Reshaping an antibody interface on an archaeal protein

The surface this antibody Fv covered was made of two helical stretches and their neighboring loops, where an exposed tyrosine and several glycines lay among aliphatic and charged side chains. It belonged to an archaeal dinitrogenase iron-molybdenum cofactor biosynthesis domain-containing protein. All structures and outcomes here were computed, not measured in an assay.

Target: MRVKIAIPVKDNEGLESVISDVFSRAKYFFIGELEKERLVESSIIENEYTSLEYGAGPLVIKMLKDKGVKVVATREIGMGASSLLKSYGIKRIQASEGTTVKELIKLIQREL

Starting antibody: VH: EVQLVESGGGLVKPGGSLKLSCTASGFTISKNTMSWVRQTPEKRLEWVAFIDDDVGFKYYPDTVKGRFTISRDNAENTLYLQMSSLKSEDTAIYYCARGGKKAKDYWGLGTTLTVSS VL: DIQMTQSPSSLSASLGGRVTITCKASQDIHKYLAWYQHKPGKGPRLLIHYASSLQPGIPSRFSGSGSGRDYSFSISNLEPEDVATYYCLQPLDFDSFGAGTKLELK

Numbering runs sequentially along each chain, not by an antibody scheme. Each mutant was made from the parent, the best design up to that point.

1. With light-chain D93Q and D95I, the antibody was predicted to bind about as tightly as the parent, which was kept. In CDR-L3, Gln93 lost the aspartate's hydrogen bonds to target Ser24 but retained a backbone bond to target Gly57. Ile95 lay against target Tyr54, as Asp95 had. New packing by heavy-chain Trp47 may have offset the lost bonds.

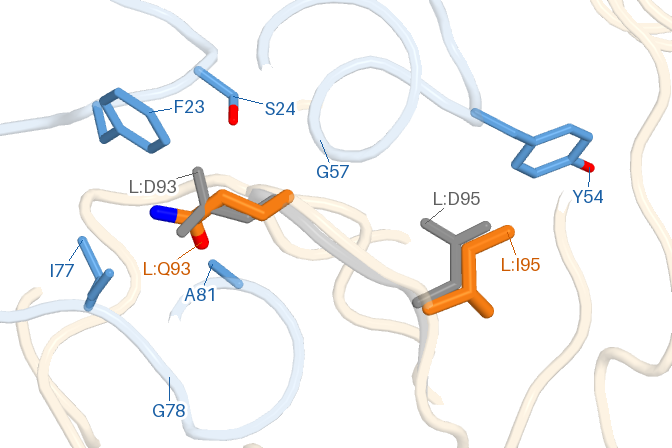
Light-chain D93Q and D95I, with old side chains gray, new ones orange, and target residues including Ser24, Tyr54 and Gly57 blue. Each close-up shows one of several predicted models, with close polar atoms joined by dashes; only those that persist from model to model count as bonds in the text.

2. The light-chain L92W and F94L mutant showed far poorer predicted binding and was dropped. In the parent, Leu92 touched target Val22, while Phe94 nestled among target Gly57, Pro58, Gly80, Ala81 and Leu84. The mutant could not be placed reliably, so crowding at 92 and a poorer fit at 94 were only possibilities.

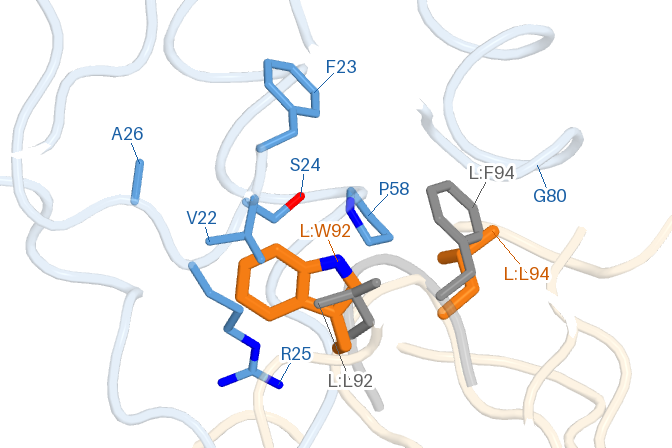
Light-chain L92W and F94L, overlaid on the parent's pose near target Val22, Arg25, Pro58 and Gly80.

3. Per the model, heavy-chain F50L and F57K with light-chain P91D probably impaired recognition severely, so the parent stayed. In CDR-H2, Phe50 had covered target Gly55 and Leu59, and Phe57 target Pro58 and Lys62. Pro91 had touched target Tyr54. No dependable pose emerged, but new charges plausibly suited these largely nonpolar contacts poorly.

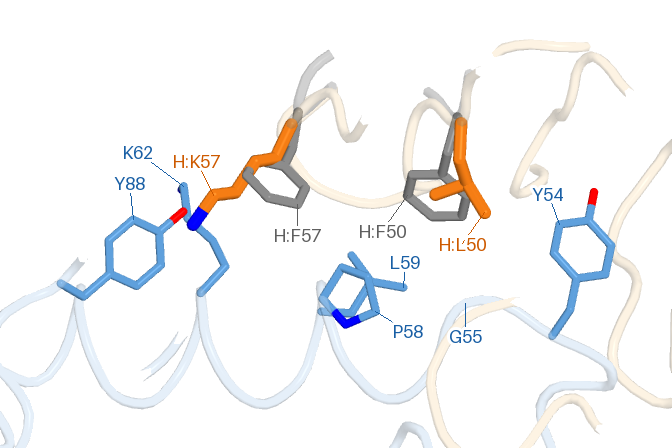
Heavy-chain F50L and F57K, overlaid on the parent's pose near target Pro58, Leu59 and Lys62.

4. Heavy-chain Y59E with light-chain F94Y gave a large loss in computed affinity and was discarded. Both original rings had rested on target Pro58 and Leu84. The mutant's placement was uncertain, though a carboxylate and an extra hydroxyl could each be costly to bury there.

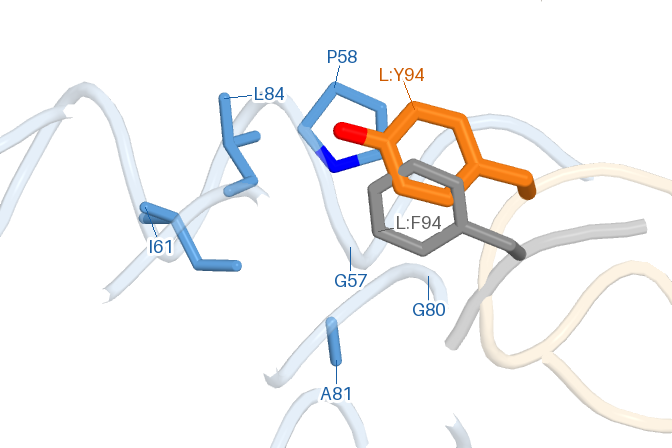
Light-chain F94Y, overlaid on the parent's pose near target Pro58, Ala81 and Leu84.

5. With heavy-chain T33G and G100K and light-chain F94A, the antibody was predicted to bind far less tightly, and the parent stood. Thr33 and Gly100 had made little or no contact. Losing the Phe94 ring between the target helices was therefore the likeliest cause, although no trustworthy pose supported this.

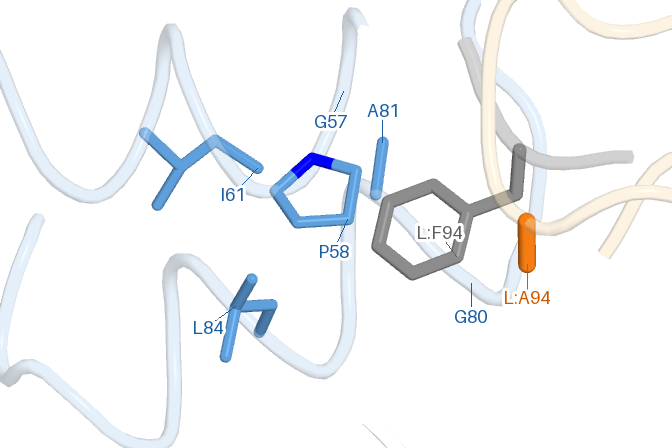
Light-chain F94A, overlaid on the parent's pose near target Gly57, Gly80 and Leu84.

6. The heavy-chain G99I and A103K mutant showed better predicted binding and became the parent. In CDR-H3, Gly99 had offered target Tyr54 only a backbone hydrogen bond, whereas Ile99 lay along target Leu52, Glu53 and Tyr54. Lys103 merely grazed target Glu53, which also gained a hydrogen bond from the heavy-chain Gly100 backbone. Filling space beside the target loop seemed the likely benefit, but neither mutation was tested alone.

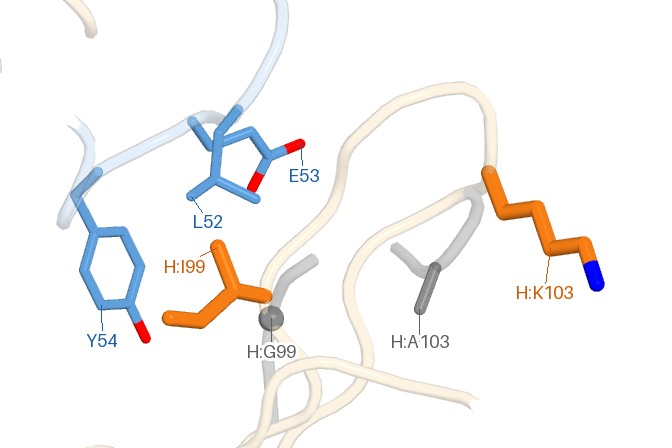
Heavy-chain G99I and A103K beside target Leu52, Glu53 and Tyr54.

7. Per the model, heavy-chain F50L with light-chain D95E probably weakened recognition greatly, and neither was kept. Leu50 still met target Leu59 but touched target Gly55 instead of Pro58. Glu95 reproduced the aspartate's contacts, while light-chain Leu89 lost target Tyr54. These modest shifts did not readily explain so large a drop.

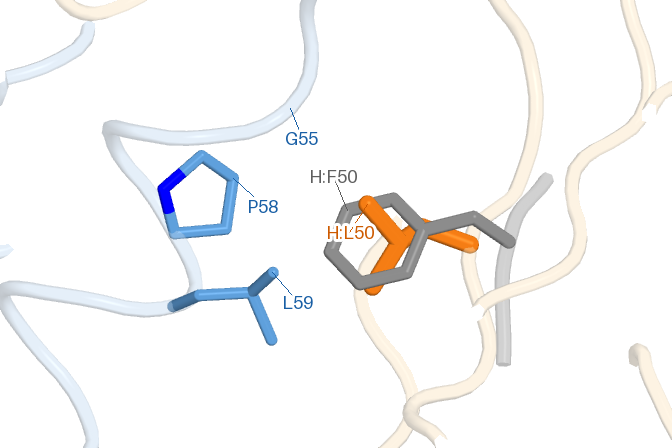
Heavy-chain F50L beside target Gly55, Pro58 and Leu59.

8. Light-chain Y32E with F94N brought a steep loss in predicted affinity and was rejected. Tyr32, in CDR-L1, had leaned on target Val22 and Arg25. Glutamate might attract that arginine, but the pair removed two rings and put a polar amide at a hydrophobic site. The resulting binding geometry remained unresolved.

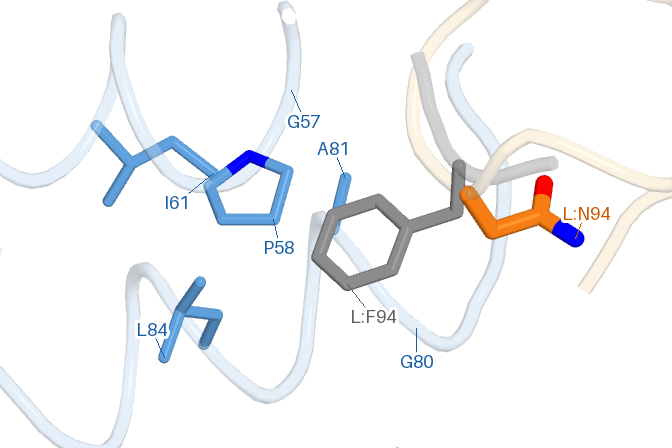
Light-chain F94N beside target Pro58, Ile61 and Leu84.

9. With heavy-chain T33A, I99A and K101R, the antibody was predicted to bind less tightly, so the parent remained. Ala99 reached only target Tyr54, and Ala33 lost a faint contact with target Leu52. Arg101 gave up lysine's hydrogen bond to the target Glu48 backbone. Thinner packing along this loop plausibly contributed.

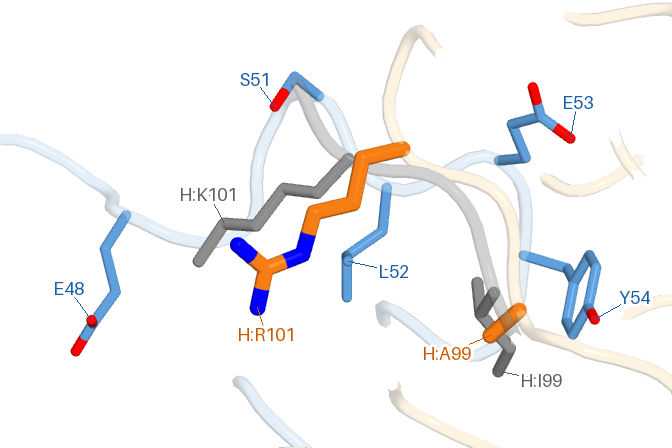
Heavy-chain I99A and K101R beside target Glu48, Leu52 and Tyr54.

10. The heavy-chain F50Y and Y59G mutant showed much poorer modelled binding and was set aside. The original rings had together covered target Pro58, Leu59 and Leu84. Without a reliable pose, the added hydroxyl and the deleted ring both remained suspects.

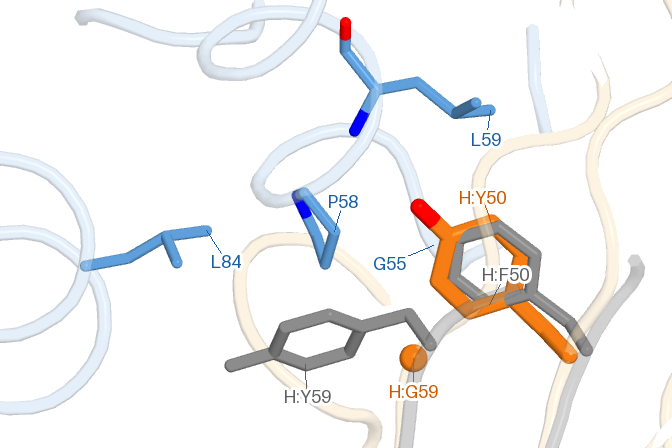
Heavy-chain F50Y and Y59G, overlaid on the parent's pose near target Pro58, Leu59 and Leu84.

11. Per the model, heavy-chain Y59M and I99M with light-chain F94Y probably impaired recognition sharply, and the parent was retained. Met59 kept the tyrosine's contacts and added target Tyr88, but Met99 held only target Tyr54. Tyr94 lost target Gly57, Pro58 and Leu84, suggesting that its site accommodated a hydroxyl poorly.

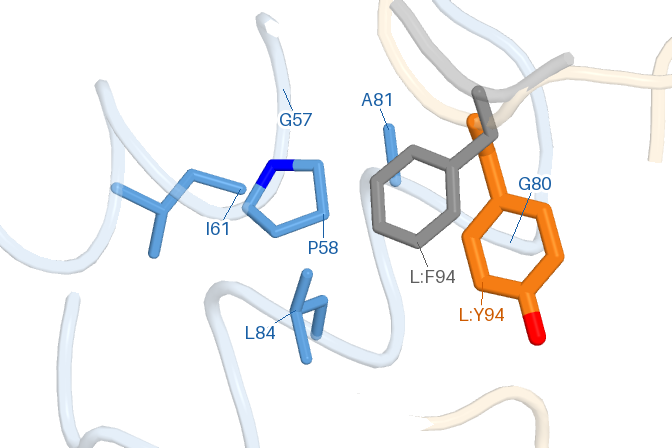
Light-chain F94Y beside target Pro58, Gly80, Ala81 and Leu84.

12. Heavy-chain G100M and K101R with light-chain D95M left computed affinity about unchanged and were not adopted. Met100 lost glycine's backbone hydrogen bonds to target Glu53, while Arg101 this time preserved the lysine's contacts. Met95 stayed against target Tyr54 without the aspartate's bond to target Gly55, again suggesting that an acid was dispensable here.

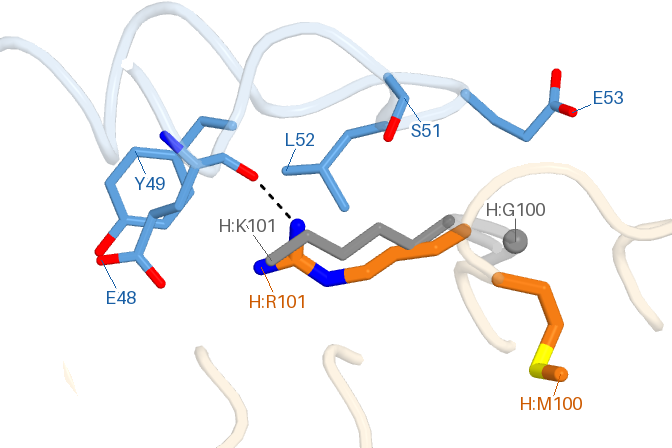
Heavy-chain G100M and K101R beside target Glu48, Leu52 and Glu53.

13. With heavy-chain F50M and I99F, the antibody was predicted to bind far more weakly, and both were dropped. Met50 exchanged target Pro58 for Gly55, as leucine had. Phe99, despite its size, touched only target Tyr54, and heavy-chain Ser35 lost its hydrogen bond to that residue. Shape may have mattered more than hydrophobic bulk.

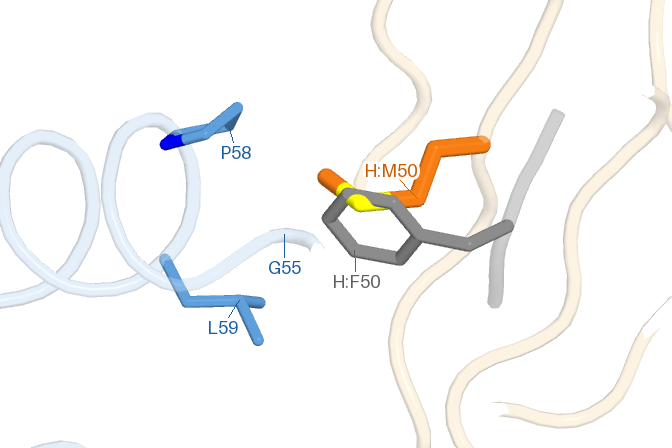
Heavy-chain F50M beside target Gly55, Pro58 and Leu59.

14. The mutant with heavy-chain N32Y and T33N and light-chain D95L showed better predicted binding and became the parent. Both CDR-H1 positions still made little or no contact. Leu95 lay against target Tyr54 without the bond to target Gly55, and heavy-chain Trp47 gained target Gly55 and Pro58. Removing a charge beside the ring may have helped, although isoleucine and methionine at 95 had brought no gain in other combinations.

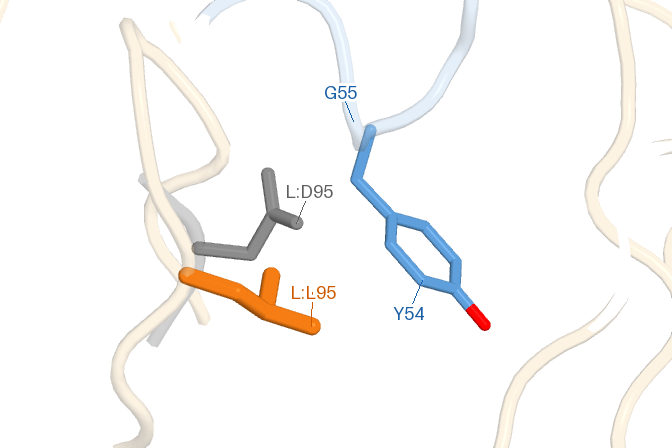
Light-chain D95L beside target Tyr54 and Gly55.

15. Per the model, light-chain Y32D and L92F probably damaged recognition badly, leaving the parent in place. Tyr32 had rested on target Arg25, while Leu92 touched target Val22 and hydrogen-bonded through its backbone to target Ser24 and Arg25. No pose was convincing, but ring loss or added bulk could have disturbed this arrangement.

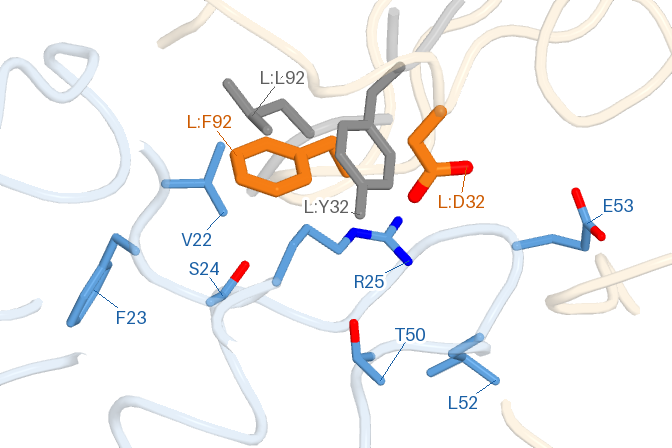
Light-chain Y32D and L92F, overlaid on the parent's pose near target Val22, Ser24 and Arg25.

16. Heavy-chain D54K with K101F produced a gain in predicted affinity, and both were kept. Position 54, in CDR-H2, made no lasting contact before or after. Phe101 lay against target Glu53, whereas lysine had touched target Leu52, and heavy-chain Asn33 and Phe50 newly engaged target Tyr54. Closer enclosure of that tyrosine may have explained the gain, though neither mutation was isolated.

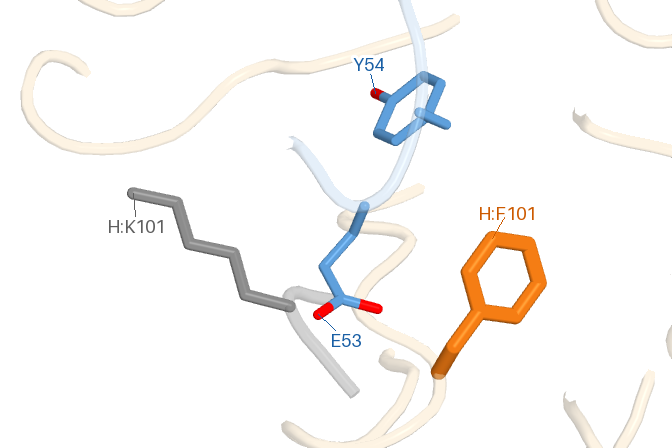
Heavy-chain K101F beside target Glu53 and Tyr54, with the previous parent overlaid on the new pose.

Mutant 16 was the best design, with a confidently modelled interface and far better predicted binding than the start. It carried heavy-chain N32Y, T33N, D54K, G99I, K101F and A103K, plus light-chain D95L.

Final antibody: VH: EVQLVESGGGLVKPGGSLKLSCTASGFTISKYNMSWVRQTPEKRLEWVAFIDDKVGFKYYPDTVKGRFTISRDNAENTLYLQMSSLKSEDTAIYYCARIGFKKKDYWGLGTTLTVSS VL: DIQMTQSPSSLSASLGGRVTITCKASQDIHKYLAWYQHKPGKGPRLLIHYASSLQPGIPSRFSGSGSGRDYSFSISNLEPEDVATYYCLQPLDFLSFGAGTKLELK

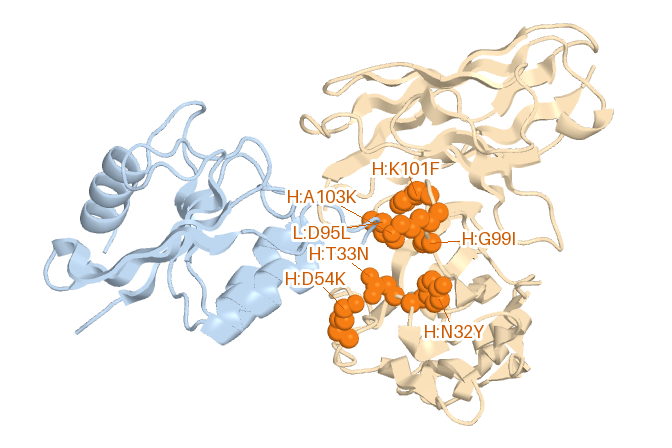
The final complex, with the target pale blue, the antibody pale orange, and side chains differing from the start as orange spheres.

The predictions favored surrounding target Tyr54 with branched aliphatic side chains, heavy-chain Ile99 and light-chain Leu95, supported by hydrogen bonds from heavy-chain Ser35 and the Asn33 backbone. Heavy-chain Phe101 covered the adjacent target Glu53. Over the target helices, they favored aromatic rings: light-chain Phe94 and heavy-chain Phe50, Phe57 and Tyr59. At target Arg25, they favored light-chain Tyr32 and backbone hydrogen bonds from light-chain Pro91 and Leu92.

Mutations always came in groups, so advice on single positions remained an inference. The changes to avoid were replacing light-chain Phe94 or heavy-chain Phe50, even with tyrosine, removing the heavy-chain Tyr59 ring, and exchanging heavy-chain Ile99 for alanine, methionine or phenylalanine. Acids at light-chain 32 and aromatic bulk at light-chain 92 also accompanied large predicted losses.